# Shaping a minibinder against a PIN domain-containing protein

The binder covers a mostly helical surface of its target, a PIN domain-containing protein, where aromatic and aliphatic side chains lie among acidic residues and beside a proline-bearing loop. All structures and binding outcomes described here come from computation, not measurement.

Target sequence: MSIVLIDTCVLTDLATPESECFPWSADTLECLDADHVFVINPIIYAECAIGYTTIEEMEAFIAHLDFSVKPLPHEALFLAGKAFLHYRKNKGLKSNVLPDFFIGAHAAVEKYLLMTRDKGRFSTYFPSVELILPFQ

The starting 68-residue minibinder: SRRREELRQLRAAKKRYRRIVYRLRRQGASSRKVLMRLRRLAHEAREQGNSPAARAARLIIREFFFEK

Backbone model:
Amino acid sequence: MSIVLIDTCVLTDLATPESECFPWSADTLECLDADHVFVINPIIYAECAIGYTTIEEMEAFIAHLDFSVKPLPHEALFLAGKAFLHYRKNKGLKSNVLPDFFIGAHAAVEKYLLMTRDKGRFSTYFPSVELILPFQ
Amino acid sequence: SRRREELRQLRAAKKRYRRIVYRLRRQGASSRKVLMRLRRLAHEAREQGNSPAARAARLIIREFFFEK
Repeated sequence: MSIVLIDTCVLTDLATPESECFPWSADTLECLDADHVFVINPIIYAECAIGYTTIEEMEAFIAHLDFSVKPLPHEALFLAGKAFLHYRKNKGLKSNVLPDFFIGAHAAVEKYLLMTRDKGRFSTYFPSVELILPFQ
Repeated sequence: SRRREELRQLRAAKKRYRRIVYRLRRQGASSRKVLMRLRRLAHEAREQGNSPAARAARLIIREFFFEK
């Protein structure tokens, strides 16, 4: 069984049937269901939580998806910090991209597949991560 | 009236969606599969401009997955 880390944009799609992107996220999840286990991490949890009024609603959603929440090992935290430093040295000016470095590093260290709609967020600093993308 | 027709269509769609939930559960479908099927039906109803059906799907989702 391959393990797929579900990026925040995909998790949000699955909660939002009115989204134009819902069909891809839902269909891809269904196609992978037989041979894959799906996980999120605390960073993805926190980003998705922005859209919830109560923790109980968030927990119910995650439970019905049967997604487990995996902690980031120290190796992933360290890699994220080093990758973000490299981004800053390459004159990266956006501070709001730090969550992407945690997510990419988690997938890289654990060798998860990463299901996302945004190739550019991960390919430069985590080229070893295999992405599941709508354009492939 | 338009409101009365929409309420009739809402009730009919809710009844259909409940039957789908019970059928899928009887077949052993996971909670995830049932939830995603209902959300796909909501998406399709919205794309078709079928407001009563889209609302029915949201109400059934809330009833089976998020209430109590």

The binder meets the target with its second and third helices. Each variant is built from, and compared with, the incumbent, the best design so far.

## Histidine 43 to methionine

Can methionine replace the binder's His43, which reaches from helix 2 to hydrogen-bond with the target's Pro17 backbone and rest against Phe22 and Pro23? The variant is a far poorer predicted binder, with no reliable placement on the target. Methionine lacks both the ring and the hydrogen-bond donor, and either may matter.

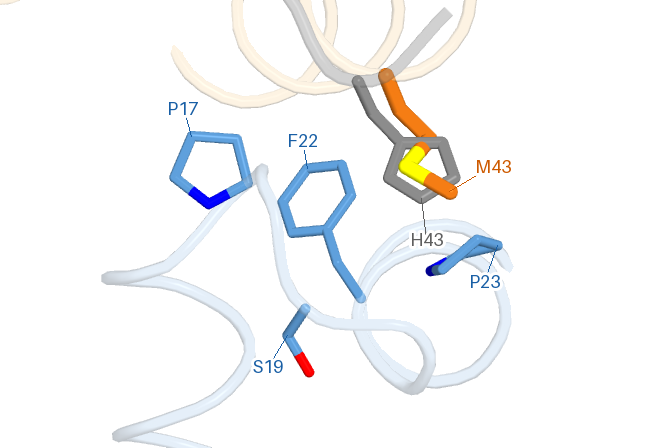
Histidine 43 to methionine, with the old side chain gray, the new one orange, and target residues including Pro17, Phe22 and Pro23 blue. Throughout, dashed lines are the polar contacts of just the one model drawn; only those that persist from model to model count as bonds in the text.

## Arginine 39 to proline and histidine 43 to leucine

One turn from His43, the binder's Arg39 hydrogen-bonds to the target's Leu14 backbone and touches Ala15, Pro17 and Phe22. What happens with proline here and leucine at 43? The pair underperforms badly in silico, and its position on the target is uncertain. Proline may disrupt the helix, and leucine cannot make histidine's hydrogen bond, but their effects cannot be separated.

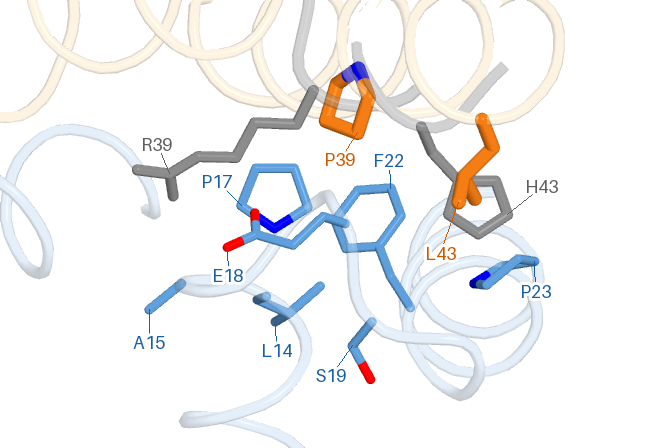
Arginine 39 to proline and histidine 43 to leucine, near target Leu14, Pro17 and Phe22.

## Methionine 36 to phenylalanine and arginine 40 to histidine

On binder helix 2, Met36 grazes the target's Leu14, Phe22, Ala26 and Leu65, while Arg40 forms salt bridges with the target's Asp27 and Glu30. Do two rings suit these sites? Together they are predicted to diminish binding sharply, and no dependable complex emerges. Crowding at 36 and lost charge at 40 are both possible causes.

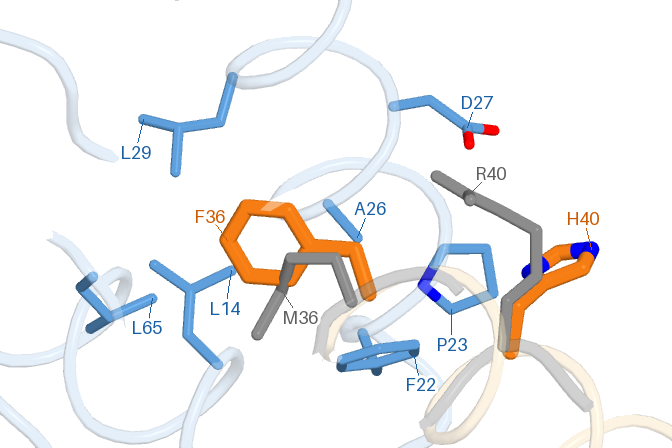
Methionine 36 to phenylalanine and arginine 40 to histidine, near target Phe22, Ala26 and Asp27.

## Methionine 36 to phenylalanine

What if phenylalanine replaces the loosely seated Met36 while the binder keeps Arg40? This too is a much poorer predicted binder, without a trustworthy docking arrangement. Phenylalanine alone is enough to do the damage, perhaps because its rigid ring cannot fit where methionine bends.

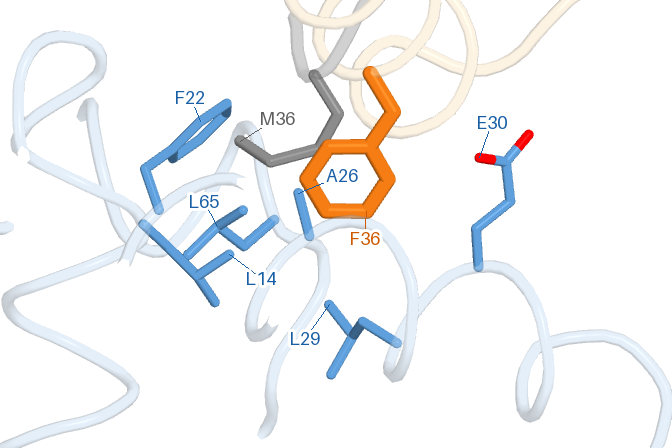
Methionine 36 to phenylalanine, among target Leu14, Phe22, Ala26 and Leu65.

## Leucine 35 to tyrosine

The binder's Leu35, also on helix 2, only brushes the target's His64. How does the larger tyrosine fare? It underperforms severely in silico, leaving no credible interface to inspect. Its ring may be too bulky, or its hydroxyl costly to bury.

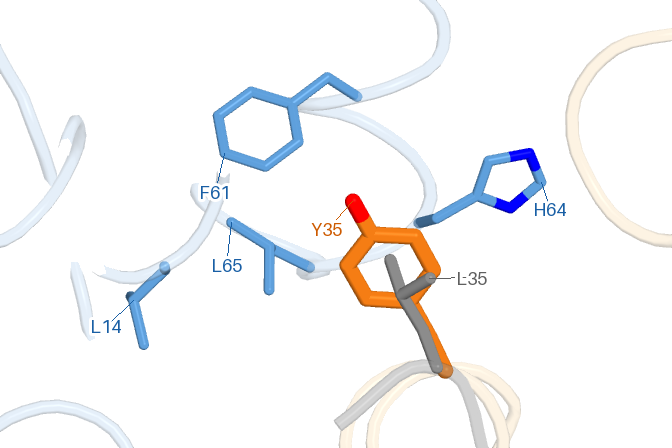
Leucine 35 to tyrosine, beside target Phe61, His64 and Leu65.

## Serine 31 to arginine

Early in binder helix 2, Ser31 makes glancing contact with the target's His64. What does arginine's longer reach bring? The substitution is predicted to diminish binding greatly. Arg31 hydrogen-bonds to that histidine, which binder Phe66 now also touches, and binder Arg39 shifts its hydrogen bond from the backbone of target Leu14 to Ala15. These contacts do not explain the loss.

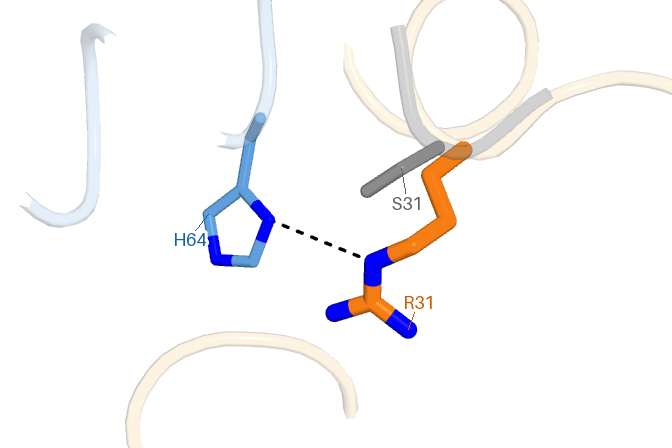
Serine 31 to arginine, next to target His64.

## Methionine 36 to tyrosine and phenylalanine 65 to asparagine

On helix 3, the binder's Phe65 lies against the target's His64 and makes a backbone hydrogen bond with it. What follows if it becomes asparagine while the lightly engaged Met36 becomes tyrosine? The result is a far poorer predicted binder whose docking is unresolved. Another ring at 36 may crowd the site, though losing nonpolar surface at 65 could contribute.

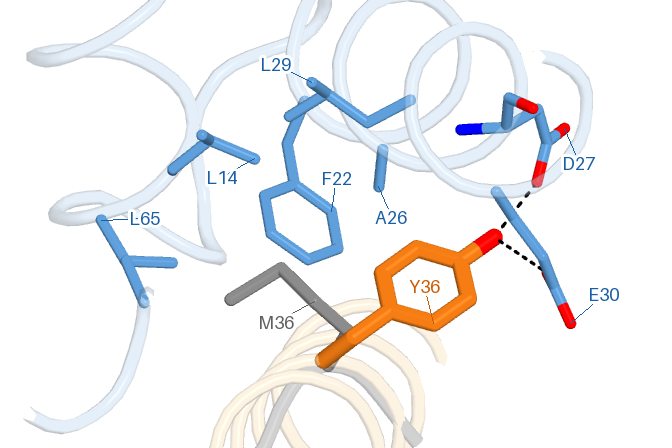
Methionine 36 to tyrosine, among target Leu14, Phe22, Ala26 and Leu29.

## Alanine 42 to glutamine

Ala42, on binder helix 2, sits against the target's loop at Pro17. Is there room for glutamine? This variant outperforms the starting design in silico and becomes the incumbent. Gln42 keeps the proline contact, while binder Leu35 gains target Phe61 and binder Phe66 gains target Glu57. The benefit may come from a subtle reseating of the binder.

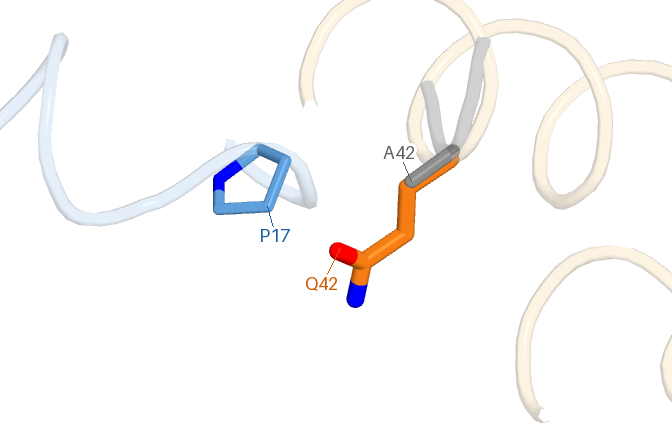
Alanine 42 to glutamine, against target Pro17.

## Arginine 40 to phenylalanine

Can an aromatic ring stand in for binder Arg40 and its salt bridges to the target's Asp27 and Glu30? The variant is a poorer predicted binder. Phe40 lies against the target's Phe22, Pro23, Ala26 and Asp27, but the bridges vanish and binder Phe66 loses target Glu57. A large nonpolar ring probably suits this acidic edge poorly.

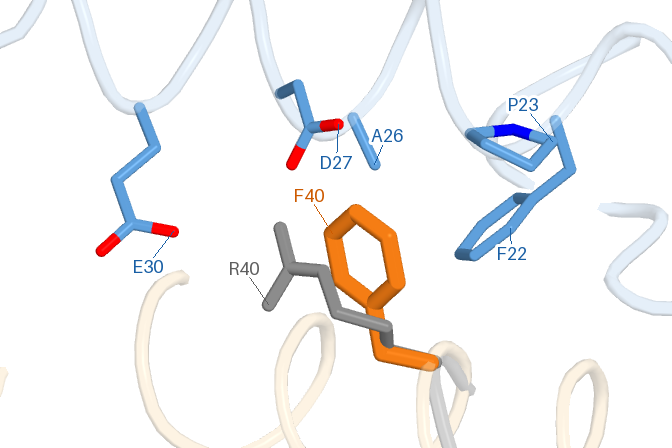
Arginine 40 to phenylalanine, near target Phe22, Asp27 and Glu30.

## Phenylalanine 65 to leucine

What if the binder's Phe65, resting on target His64, shrinks to leucine? The substitution is predicted to boost binding and joins Gln42 in the incumbent. The leucine touches the target's Ala60 and His64. Binder Ser31 and Leu35 also settle against His64, and binder Arg32 gains a salt bridge to target Asp66. Closer nesting plausibly outweighs the lost hydrogen bonds from binder positions 31 and 65 to that histidine, and binder Phe66's lost contact with target Phe61.

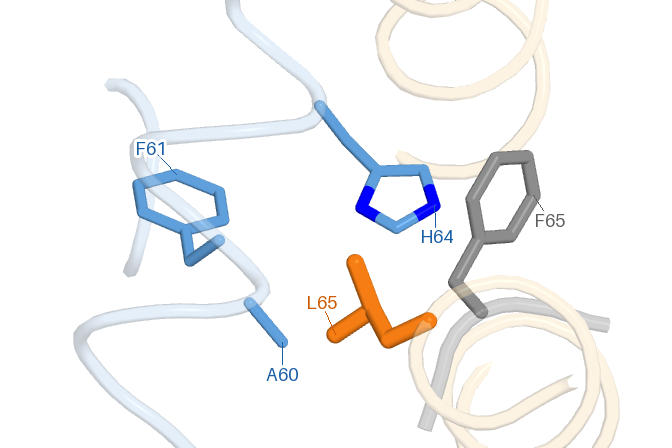
Phenylalanine 65 to leucine, beside target Ala60, Phe61 and His64.

## Arginine 40 to asparagine

In this incumbent, Arg40 bridges to the target's Asp27 and Glu30, touches Phe22 and Ala26, and hydrogen-bonds to the Ala26 backbone. Will the shorter, neutral asparagine serve? It underperforms by a wide margin in silico. Asn40 retains only target Phe22, and binder Met36 loses target Leu14. This incumbent may depend on arginine's reach and charge.

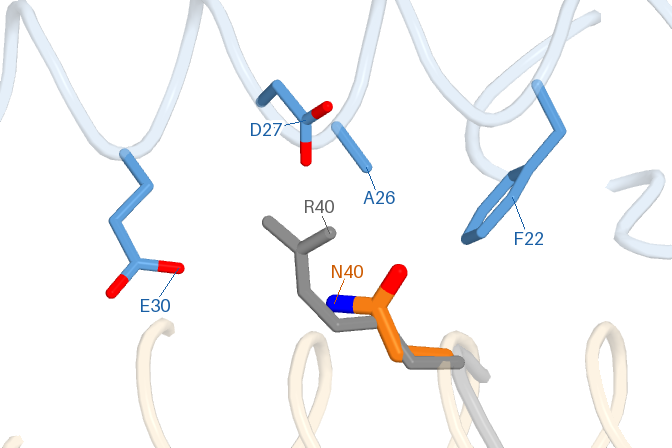
Arginine 40 to asparagine, near target Phe22, Ala26, Asp27 and Glu30.

## Glutamine 42 to asparagine and phenylalanine 66 to glutamate

Binder Gln42 touches target Pro17, while Phe66, on binder helix 3, lies across the target's Glu56, Glu57 and Ala60. What comes of shortening the first and making the second acidic? The combination is a much poorer predicted binder. Asn42 keeps its contact, but Glu66 finds no stable partner, binder Arg62 loses its bridge to target Glu57, and binder Leu35 and Met36 lose packing. Repulsion between glutamates is a likely contributor, though neither substitution is isolated.

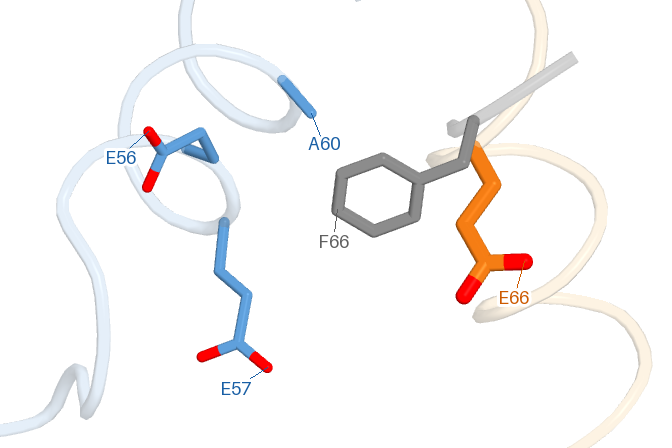
Phenylalanine 66 to glutamate, facing target Glu56, Glu57 and Ala60.

## Phenylalanine 66 to aspartate

With Gln42 retained, can aspartate take the place of binder Phe66 on that same patch? The substitution is predicted to diminish binding. Asp66 makes no lasting contact, and binder Met36 loses target Leu65. An acid here probably gives up the ring's packing while bringing like charges together.

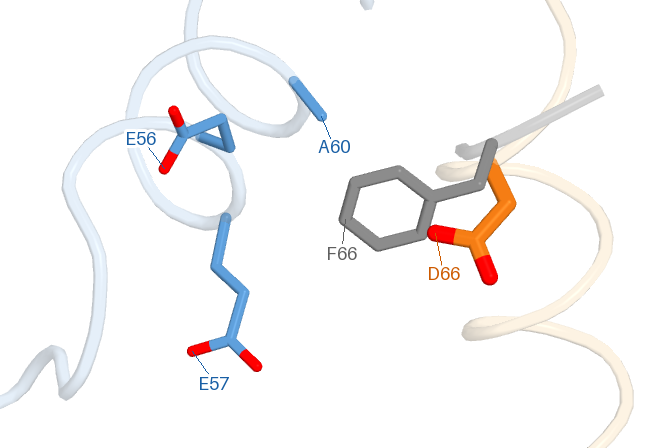
Phenylalanine 66 to aspartate, facing target Glu56, Glu57 and Ala60.

## Methionine 36 to leucine and arginine 39 to leucine

Binder Met36 now contacts the target's Leu14, Leu29 and Leu65, and binder Arg39 lies along the target's Ala15, Pro17 and Phe22. How do two leucines compare? The variant is a far better predicted binder, and both substitutions are carried forward.

Leu36 meets the target's Ala26, Leu29 and Glu30, and Leu39 its Pro17, Phe22 and Phe61. Target Glu18 gains a hydrogen bond from binder Gln42 and a salt bridge from binder Arg58. Compact, helix-friendly leucines seem to fit this largely nonpolar surface, but neither can be credited alone.

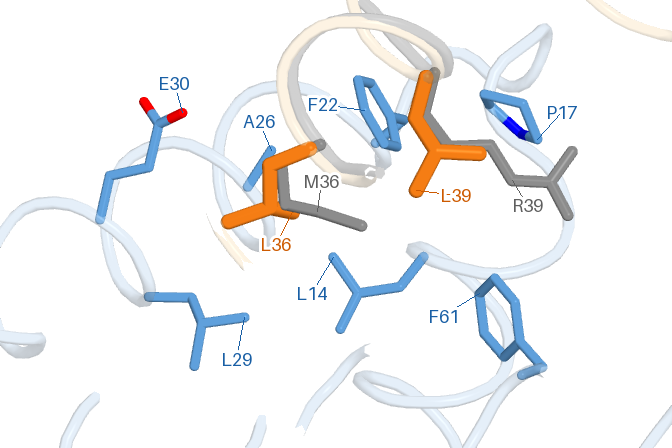
Methionine 36 to leucine and arginine 39 to leucine, among target Pro17, Phe22, Leu29 and Phe61.

## Leucine 65 to proline

The binder's Leu65 now covers the target's Ala60, Phe61 and His64. Is proline tolerated so near the chain's end? It underperforms the incumbent in silico. Pro65 merely skims target His64, binder Phe64 loses that histidine, and binder Phe66 loses target Glu56 and Glu57. Proline probably distorts the end of helix 3, displacing its neighbors.

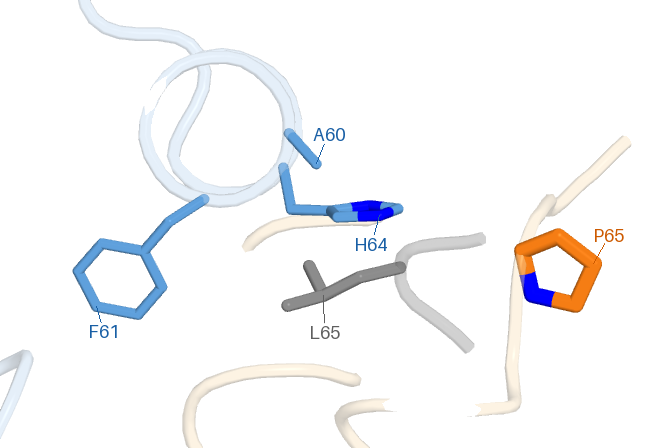
Leucine 65 to proline, beside target Ala60, Phe61 and His64.

## Glutamate 6 to arginine

Glu6, on binder helix 1, has no persistent contact with the target. Does reversing its charge matter? Predicted binding is essentially unchanged. Arg6 has no target partner either, and is presumably too distant to benefit from the acidic surface.

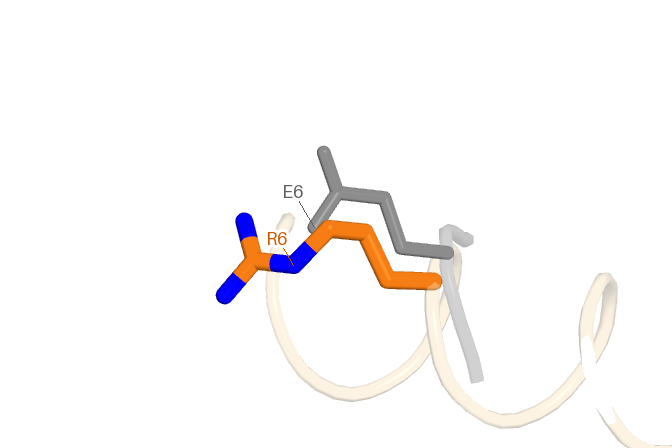
Glutamate 6 to arginine, with no target residue near enough to draw.

## Arginine 32 to glutamine and leucine 65 to phenylalanine

On binder helix 2, Arg32 forms salt bridges with the target's Asp33 and Asp66, touches Leu29, Phe38 and Leu65, and hydrogen-bonds to nearby backbone. What if it becomes glutamine while binder Leu65, over target Ala60, Phe61 and His64, reverts to phenylalanine? The pair is predicted to diminish binding. Gln32 keeps two hydrogen bonds to the backbone but neither bridge, and Phe65 contacts only target His64. Lost charge pairing may hurt, but so may undoing an earlier gain.

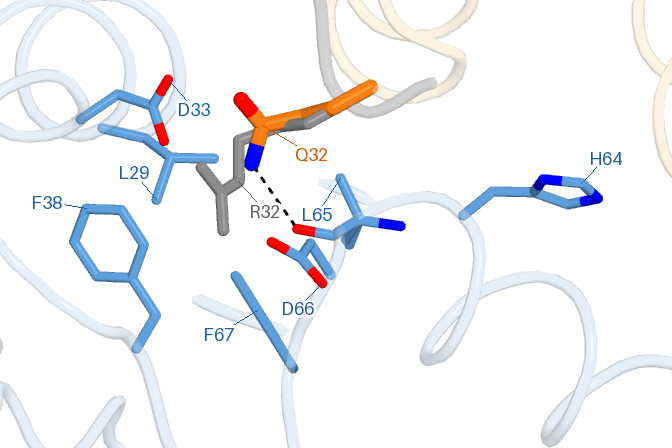
Arginine 32 to glutamine, near target Leu29, Asp33, Phe38 and Asp66.

## Arginine 40 to serine

Binder Arg40 now holds a salt bridge to target Asp27 alone. How does a small serine do here? The variant performs about as well in silico, and the incumbent stays. Ser40 only grazes the target's Phe22 and Ala26. Arginine may matter less with leucines at 36 and 39, although serine could simply fit better than the earlier replacements.

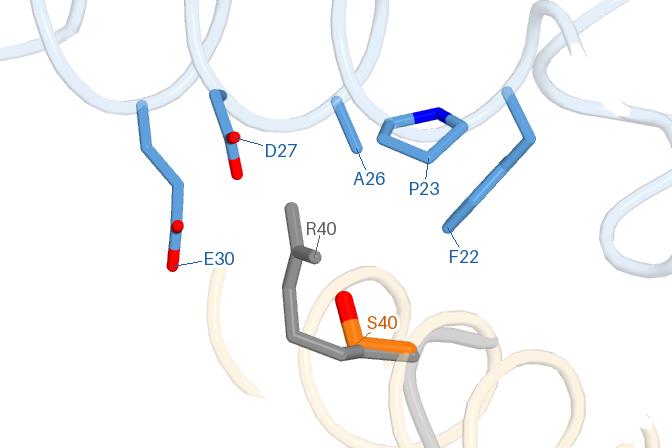
Arginine 40 to serine, near target Phe22, Ala26 and Asp27.

## The resulting design and what the target wants

The best design combines alanine 42 to glutamine, phenylalanine 65 to leucine, methionine 36 to leucine and arginine 39 to leucine. It is a far better predicted binder than the start, with a confidently modelled interface.

Final sequence: SRRREELRQLRAAKKRYRRIVYRLRRQGASSRKVLLRLLRLQHEAREQGNSPAARAARLIIREFLFEK

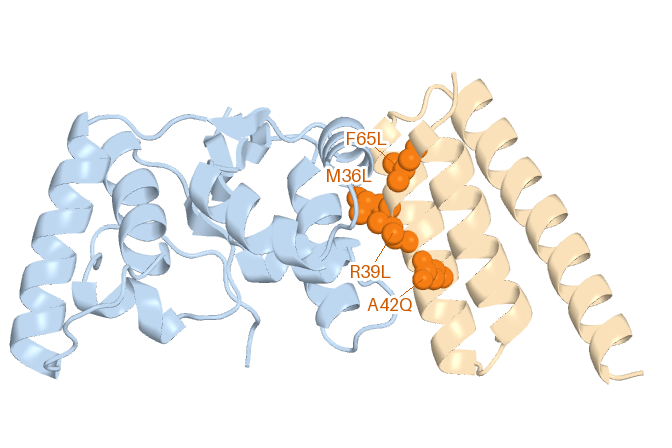
The final complex, with the target pale blue, the binder pale orange and the substituted side chains as orange spheres.

The predictions favor a core of leucines at binder positions 35, 36, 39 and 65, covering the target's Phe22, Leu29, Phe61 and His64. Around it, they favor binder His43 and Gln42 against the target's Pro17 loop, and binder Phe66 across the target's Glu56, Glu57 and Ala60. Binder arginines 32, 46, 58 and 62 pair with surrounding acids, though none is tested alone. In the final design, position 40 tolerates serine and position 6 a charge reversal.

The predictions argue against aromatic rings at binder positions 35 and 36, arginine at 31, methionine at 43, acids at 66 and proline in the contacting helices. Phenylalanine and asparagine at 40 are also disfavored, at least before the neighboring leucines arrive. Overall, they favor moderately sized nonpolar side chains at the center, on intact helices, with polar and positive partners at the acidic rim.